The target is the mitochondrial monothiol glutaredoxin-5 of a Glomeromycetes fungus, from a family known for handling iron-sulfur clusters. Its site is a patch of helices and neighboring loops, which a 79-residue minibinder covers with two helices of its own. The structures here are computed rather than measured, and so is every effect, which comes from comparing how well the modelled interfaces rate.

Target sequence: MSLRSLTRLSILGRPFTFNTLLTSSFIKNANNEIKSPLVSSILCRYLSDSLKKSLDESVQKNDVVLFMKGTPNRPECGFSRAVVQILTAQGLDFSKIKTYNVLADNELREGVKEYSQWPTVPQVYIKGEFIGGCDIVLNMHHNGELEDLLLKEGLVDPKNELEQEEK

Starting binder: NRRRKISKREVLRLMSKMEMSNYRQEQKIEREIRRLERQGGDNDEEIREKKRELRELEEQIDRKEDEMYKYIVEFIYQQ

This is the structural model for those sequences.
């Protein structure tokens, strides 16, 4: 009886209803992933099947993914710089953050906007979930939600001297 | 004394409004580019012009973000 339930879940689970996947904030259903690498791309979408697959793997494989303008050592816009500083202030180091410089890769820059359904950079993913851009991350930093999330996911040490006493 | 710093709440509000406005403008241009690409035919010049327009918008956005950063940095390191 339960084995039949698992089997049905398996069959239905391959293409989850987009409700679940859309609400989990990453594009699993990349309807527009056909992106010709050729000049005939006039008819192509920006998010190719191969790019979508690479992005899916990246956000699932890495605990923190950052799409930004520039690099962490040399951010090239103020919002990207702010997010790097916020993540650093939270106690993350760059060995825990997979970063992508969208200025170095125009296919990535356009594709990541389709992938996240969010047109601005920077974009932050934590544990496969799209968190937001600079304004959201700044607000979460300031109200303590980012620290709580990073602690809950085991991505930073509980080393805030003011909160070492656990509540 | 009248040139007070913008409060954190106002900075976040302006950032959110900026991102929403930028989203709408970029989406409009990106949709037009896709429409021209989907049409096929000899639209290369129009596509190139729209891509230039998008690039100029993104450069303007980057400059606005650099200005806004001056206010954001104060709130990154506040308690």

On the target, F79, A82, I86 and L138 offer nonpolar surface, with D135, N139, H141 and H142 nearby and the charged K69, R81, R109, E110 and K113 elsewhere in the site. The binder's first helix runs past target H142, D135, F79 and P119. Its second reaches from target R109 across F79 to Q85.

The first mutant, Y23→E/E58→D/Q60→E, is predicted to bind much worse. Binder Y23 rests on target P119, which the glutamate only grazes, and shortening E58 loses its salt bridges to target R109 and K113. Position 60 makes no lasting contact either way. The binder also shifts, breaking the salt bridge from its D62 to target K69 and the hydrogen bond from its D66 to the backbone of target G78. No single substitution can be blamed.

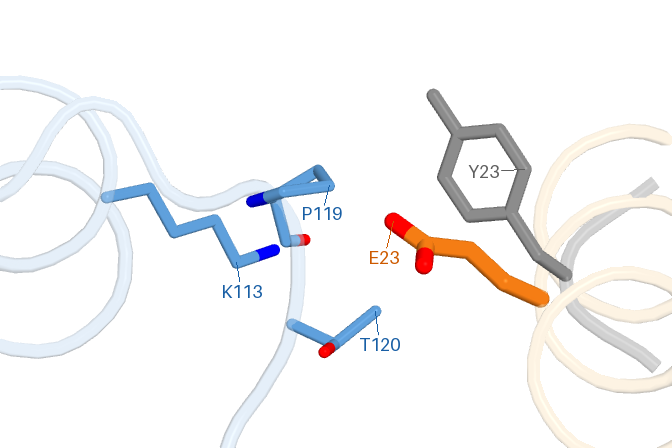
Y23→E near target K113, P119 and T120, with the old side chain gray, the new one orange and target residues blue. The close-ups each come from a single predicted structure, whose polar contacts are dashed; a bond that most other predictions lack is treated as absent in the text.

M15→G also brings a large predicted loss. The methionine, on the first helix, lies against target F79, C134, D135 and L138, and without it the binder cannot be placed reliably. Glycine probably both empties this central patch and loosens the helix.

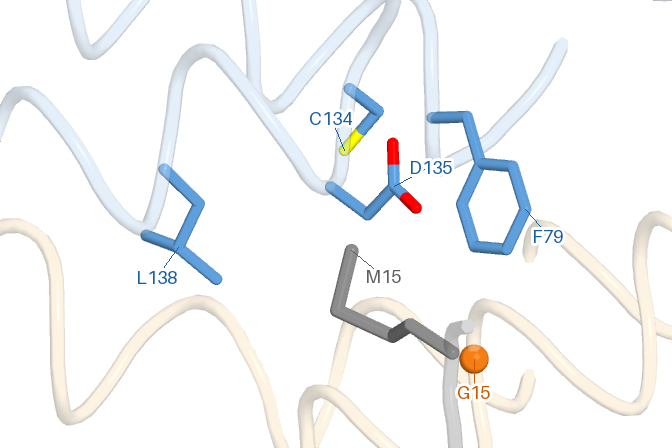
M15→G with target F79, C134, D135 and L138.

With S16→R/E65→G/Y69→N, predicted affinity decreases sharply. Binder S16 only brushes target D135, but E65 sits on target F79, and Y69 covers target G78, R81, A82 and Q85, hydrogen bonding to the last. The mutant has no trustworthy pose, so its contacts cannot be read, though trimming two packing side chains from the second helix is a plausible cause.

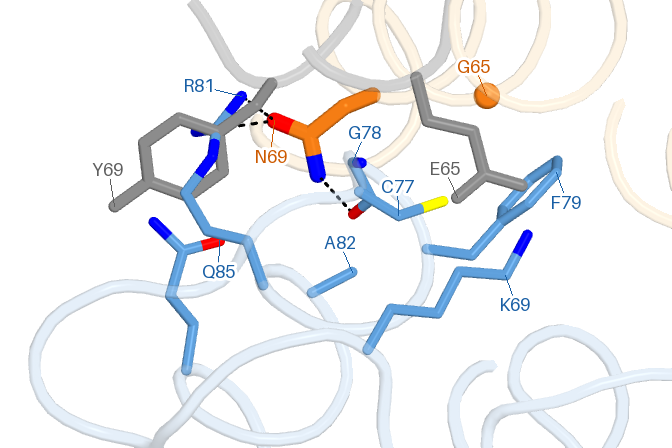
Y69→N and E65→G with target K69, C77, G78, F79, R81, A82 and Q85.

K8→F is predicted to bind better. Near the start of the first helix, the lysine touches and hydrogen bonds to target H142. Phenylalanine gives up that bond but spreads over target L138 and N139 as well as H142, suggesting that burying this surface is worth more than an exposed polar contact. This becomes the best design so far, and the following mutants build on it.

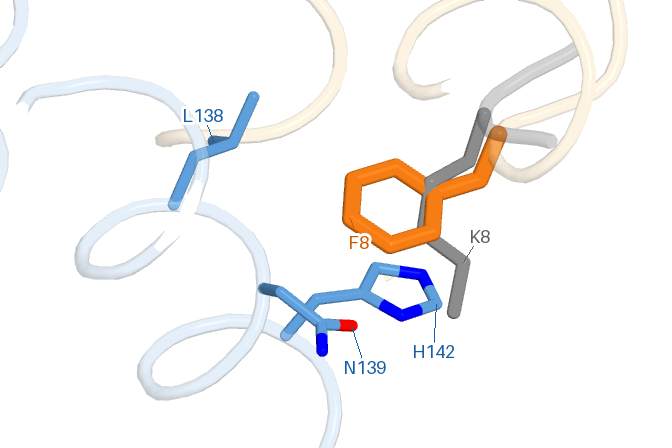
K8→F with target L138, N139 and H142.

E65→L is computed to be strongly unfavorable. Leucine keeps the contact with target F79 and adds target C77, and new interactions appear elsewhere, including a salt bridge from binder R34 to target E110. However, binder M18 and M68 both come off F79. That disrupted packing may outweigh the additions.

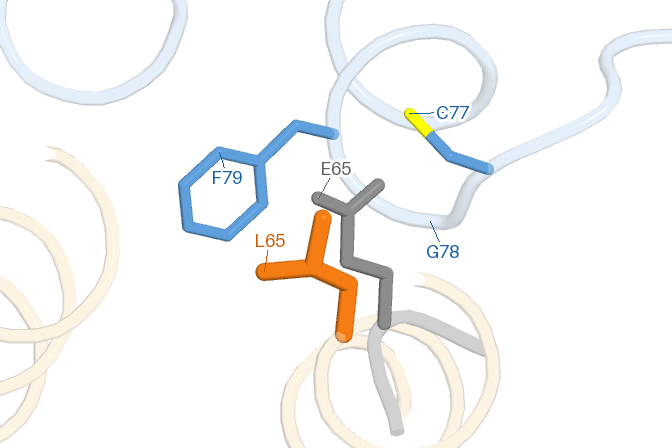
E65→L with target C77, G78 and F79.

At the same position, E65→Q leaves predicted affinity essentially unchanged. Glutamine lies on target F79 as glutamate does, and binder E19 picks up a hydrogen bond to target T120. The charge at 65 therefore seems dispensable, while an unbranched stem with a polar tip appears to fit better than leucine. The best design so far keeps E65.

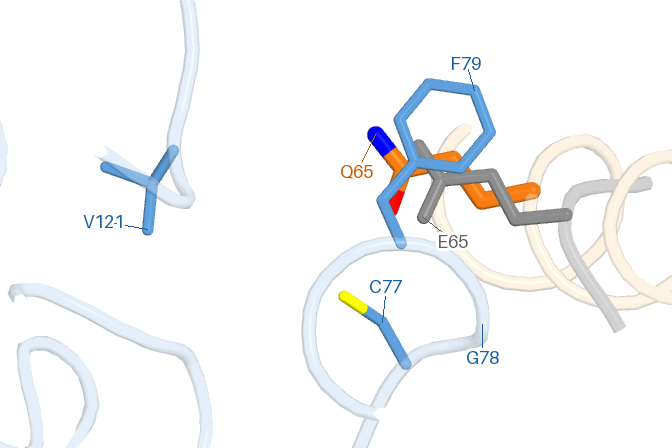
E65→Q with target C77, G78, F79 and V121.

E58→D/D62→F/E65→G gives a large predicted loss. This time the aspartate at 58 holds the salt bridge to target R109. Phenylalanine at 62 trades the salt bridge to target K69 for packing against target E76 and C77, while glycine at 65 leaves target F79 and just skims G78. The binder moves, and either lost contact could be responsible.

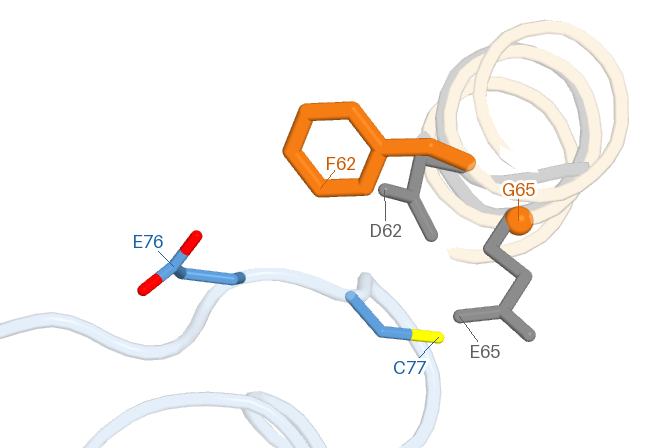
D62→F and E65→G with target E76 and C77.

M68→L/Y77→A/Q79→N is computed to be neutral and is not kept. Leucine takes over the methionine's contact with target F79. In the binder's tail, alanine drops the tyrosine's contact with target Q85, and asparagine loses a faint one with target H141 and H142. Although the pose shifts, these tail contacts appear to contribute little.

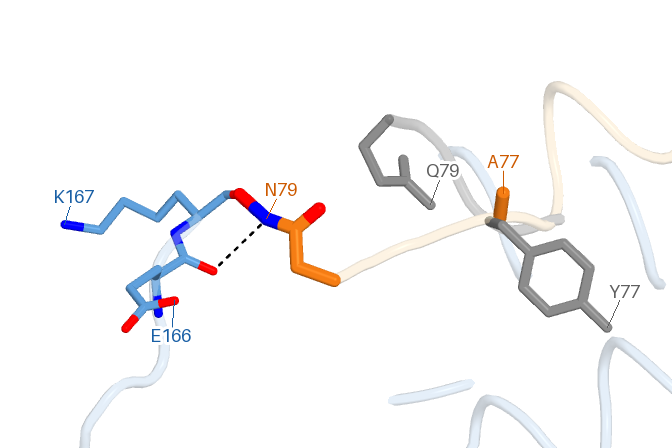
Q79→N and Y77→A with target E166 and K167.

R3→Y/F8→L/E58→T likewise makes no real difference to predicted binding, and the best design so far stands. Position 3 stays clear of the target. Leucine at 8 still covers target L138 and H142, though not N139, and binder M15 slips off L138. Threonine at 58 gives up the salt bridge to target R109. Unless these effects cancel, that bridge is expendable and position 8 needs nonpolar bulk more than a ring.

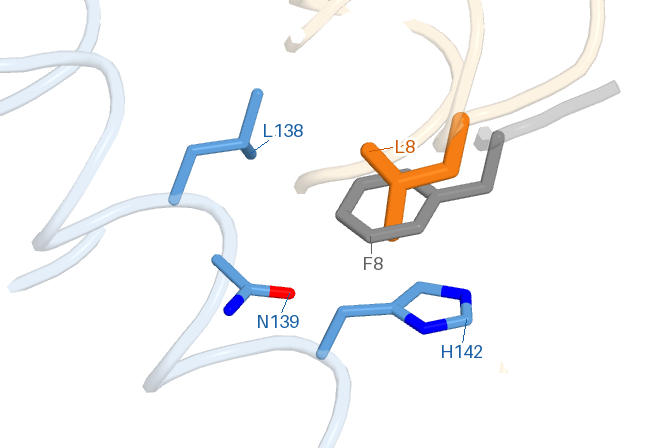
F8→L with target L138, N139 and H142.

Y69→E is predicted to bind about as well as the best design so far. The glutamate lets go of target A82 and Q85 but stays on G78 and R81, now forming a salt bridge with the arginine. Charge pairing apparently makes up for the lost ring and hydrogen bond. The tyrosine is retained.

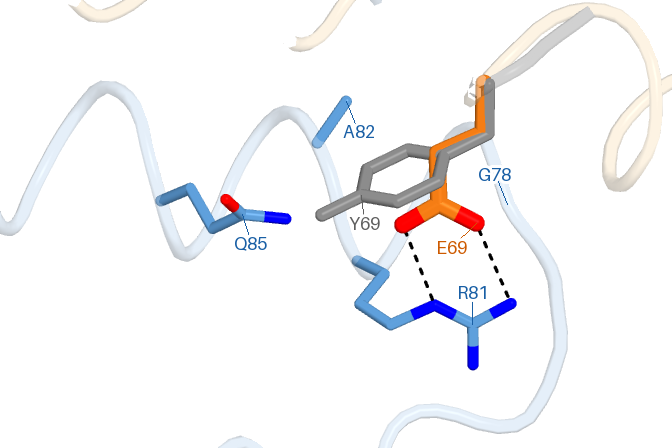
Y69→E with target G78, R81, A82 and Q85.

Predicted affinity decreases with F75→A. This phenylalanine, late in the second helix, makes only glancing contact with target H141 and H142, and the alanine actually reaches target L138. Its neighbors are rearranged, though: binder I72 moves from target L138 to A82, and binder I76 leaves target Q85. The ring may matter mainly for positioning those residues.

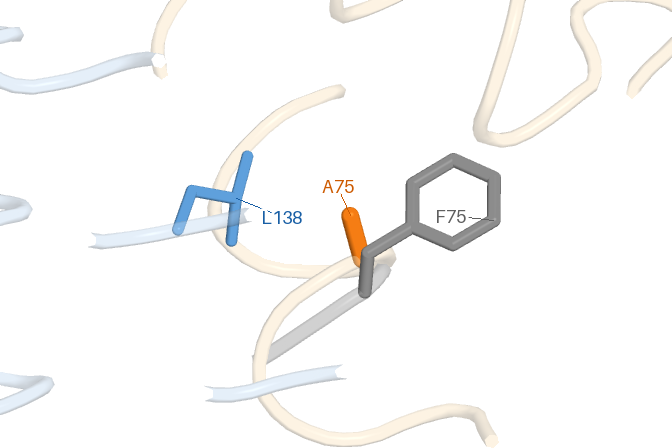
F75→A with target L138.

Y23→K yields neither a predicted gain nor a loss, and is set aside. Lysine lies on target P119 as tyrosine does, presumably through its long aliphatic stem, so a ring seems unnecessary here. Nearby, binder E19 exchanges its packing on target F79 for a hydrogen bond to target T120.

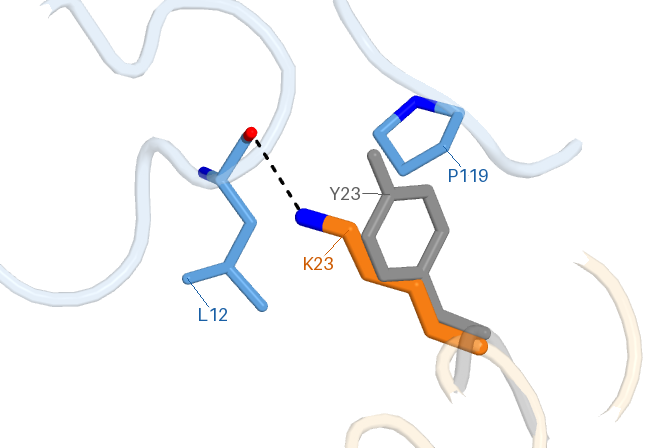
Y23→K with target L12 and P119.

E19→K/R24→I/I76→F is predicted to bind worse. Lysine at 19 turns a like-charge approach to target D135 into a salt bridge and touches target W118 and T120. Phenylalanine at 76 keeps the contacts with target A82, Q85, I86 and H141 and adds L138, while position 24 stays off the target. These changes look helpful, but binder residues 18 and 19 both leave target F79, which may be what costs the mutant.

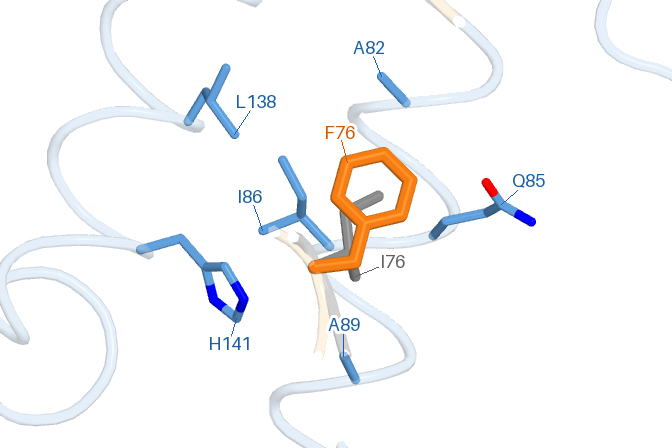
I76→F with target A82, Q85, I86, A89, L138 and H141.

M15→Y/Y23→H/I76→L is computed to be highly unfavorable. It alters the binder residues lying on the target's F79 and L138 patch, on its P119 and on its helix around Q85, and no dependable pose results. Tyrosine may be too bulky for position 15, but the three substitutions cannot be separated.

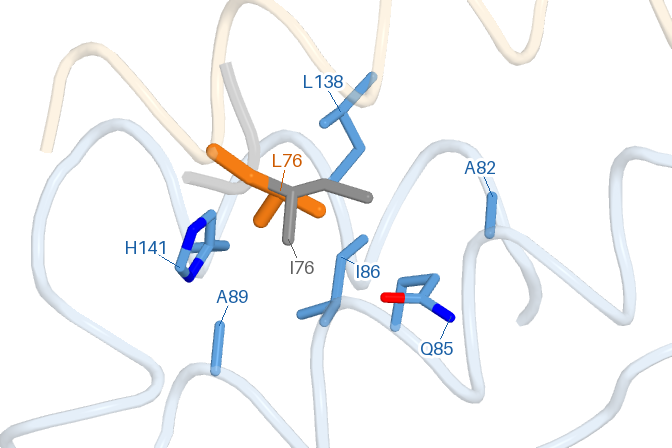
I76→L with target A82, Q85, I86, A89, L138 and H141.

For Y77→F, predicted affinity holds level. Either ring in the binder's tail leans on target Q85, so the hydroxyl seems unimportant. The pose shifts and brings binder E58 near the like-charged target E110. Y77 stays.

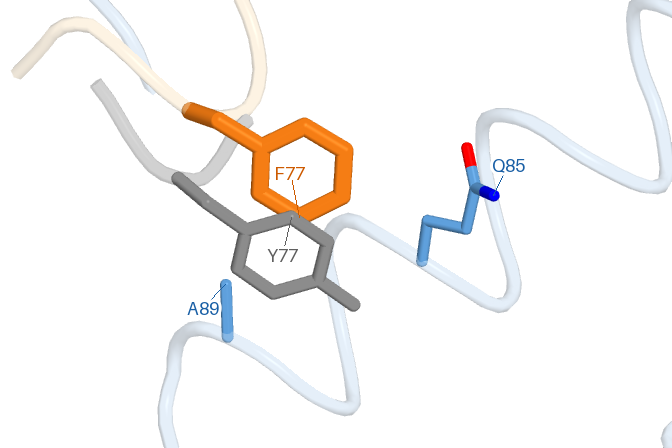
Y77→F with target Q85 and A89.

E19→G/R24→K/E65→R produces a predicted loss. Glycine at 19 ends the close approach to target D135 but also abandons target F79, and position 24 again touches nothing steadily. Arginine at 65 packs against target C77 and F79 and hydrogen bonds to the backbone of target V121, yet puts a positive charge beside target K69. The binder shifts, and both that repulsion and the missing side chain at 19 are possible causes.

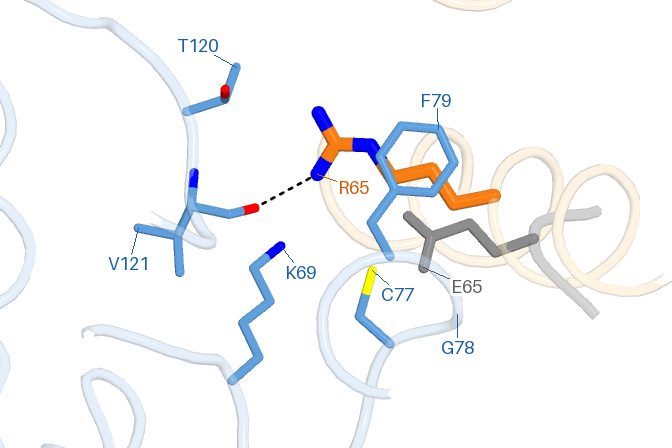
E65→R with target K69, C77, G78, F79, T120 and V121.

M15→T/E19→Q/M20→I gives a predicted gain. Threonine at 15 keeps target F79 and D135 while releasing C134 and L138. Glutamine at 19 stays on F79 and, where glutamate faced a like charge, hydrogen bonds to the side chain of target D135 and the backbone of C134 and D135. Isoleucine at 20 loses a contact with target L6, and binder S16 settles against D135. The new hydrogen bonds are an attractive explanation, perhaps helped by the room threonine leaves, but no mutant isolates them. All three substitutions are kept.

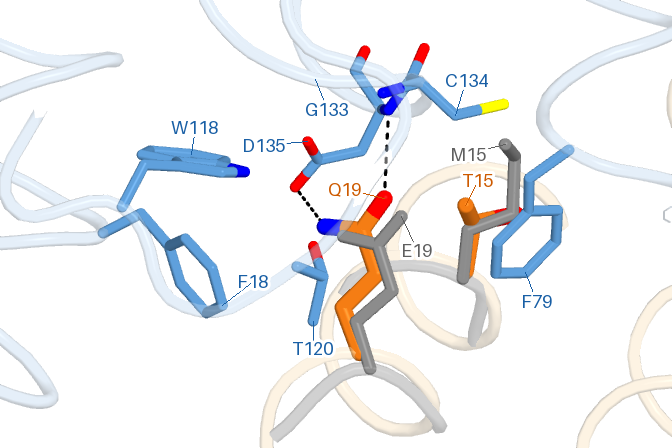
E19→Q and M15→T with target F79, W118, T120, G133, C134 and D135.

The best design overall is thus K8→F/M15→T/E19→Q/M20→I. It has a confidently modelled interface and is predicted to bind far better than the starting binder.

Final binder: NRRRKISFREVLRLTSKMQISNYRQEQKIEREIRRLERQGGDNDEEIREKKRELRELEEQIDRKEDEMYKYIVEFIYQQ

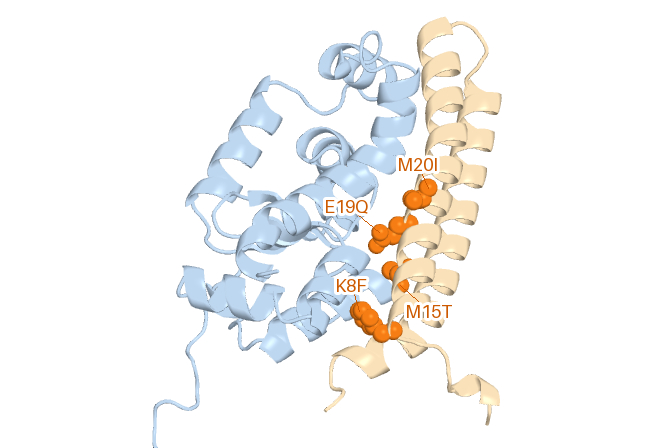
The final complex, with the target pale blue, the binder pale orange and side chains that differ from the start as orange spheres.

The predictions favor a binder that surrounds target F79, here with T15, M18 and Q19 from one helix and E65, M68 and I72 from the other. They favor a sizeable nonpolar residue at binder position 8 over target L138 and H142, and neutral hydrogen-bonding groups at 16 and 19 facing target D135. Position 65 suits glutamate or glutamine, and 69 accepts either a tyrosine along the target helix or an acid paired with target R81. Binder F75 is worth keeping, as are I76 against target A82, Q85 and I86 and the salt bridge from D62 to target K69, although those last two are never changed alone. Binder positions 23, 58 and 77 look more forgiving.

The clearest things to avoid are glycine at 15, leucine at 65 and alanine at 75, each computed to be unfavorable by itself. Glycine at 19 or 65 and a positive charge beside target K69 are suspect on weaker evidence. Extra contacts elsewhere bring no predicted gain in the mutants where binder side chains come away from target F79.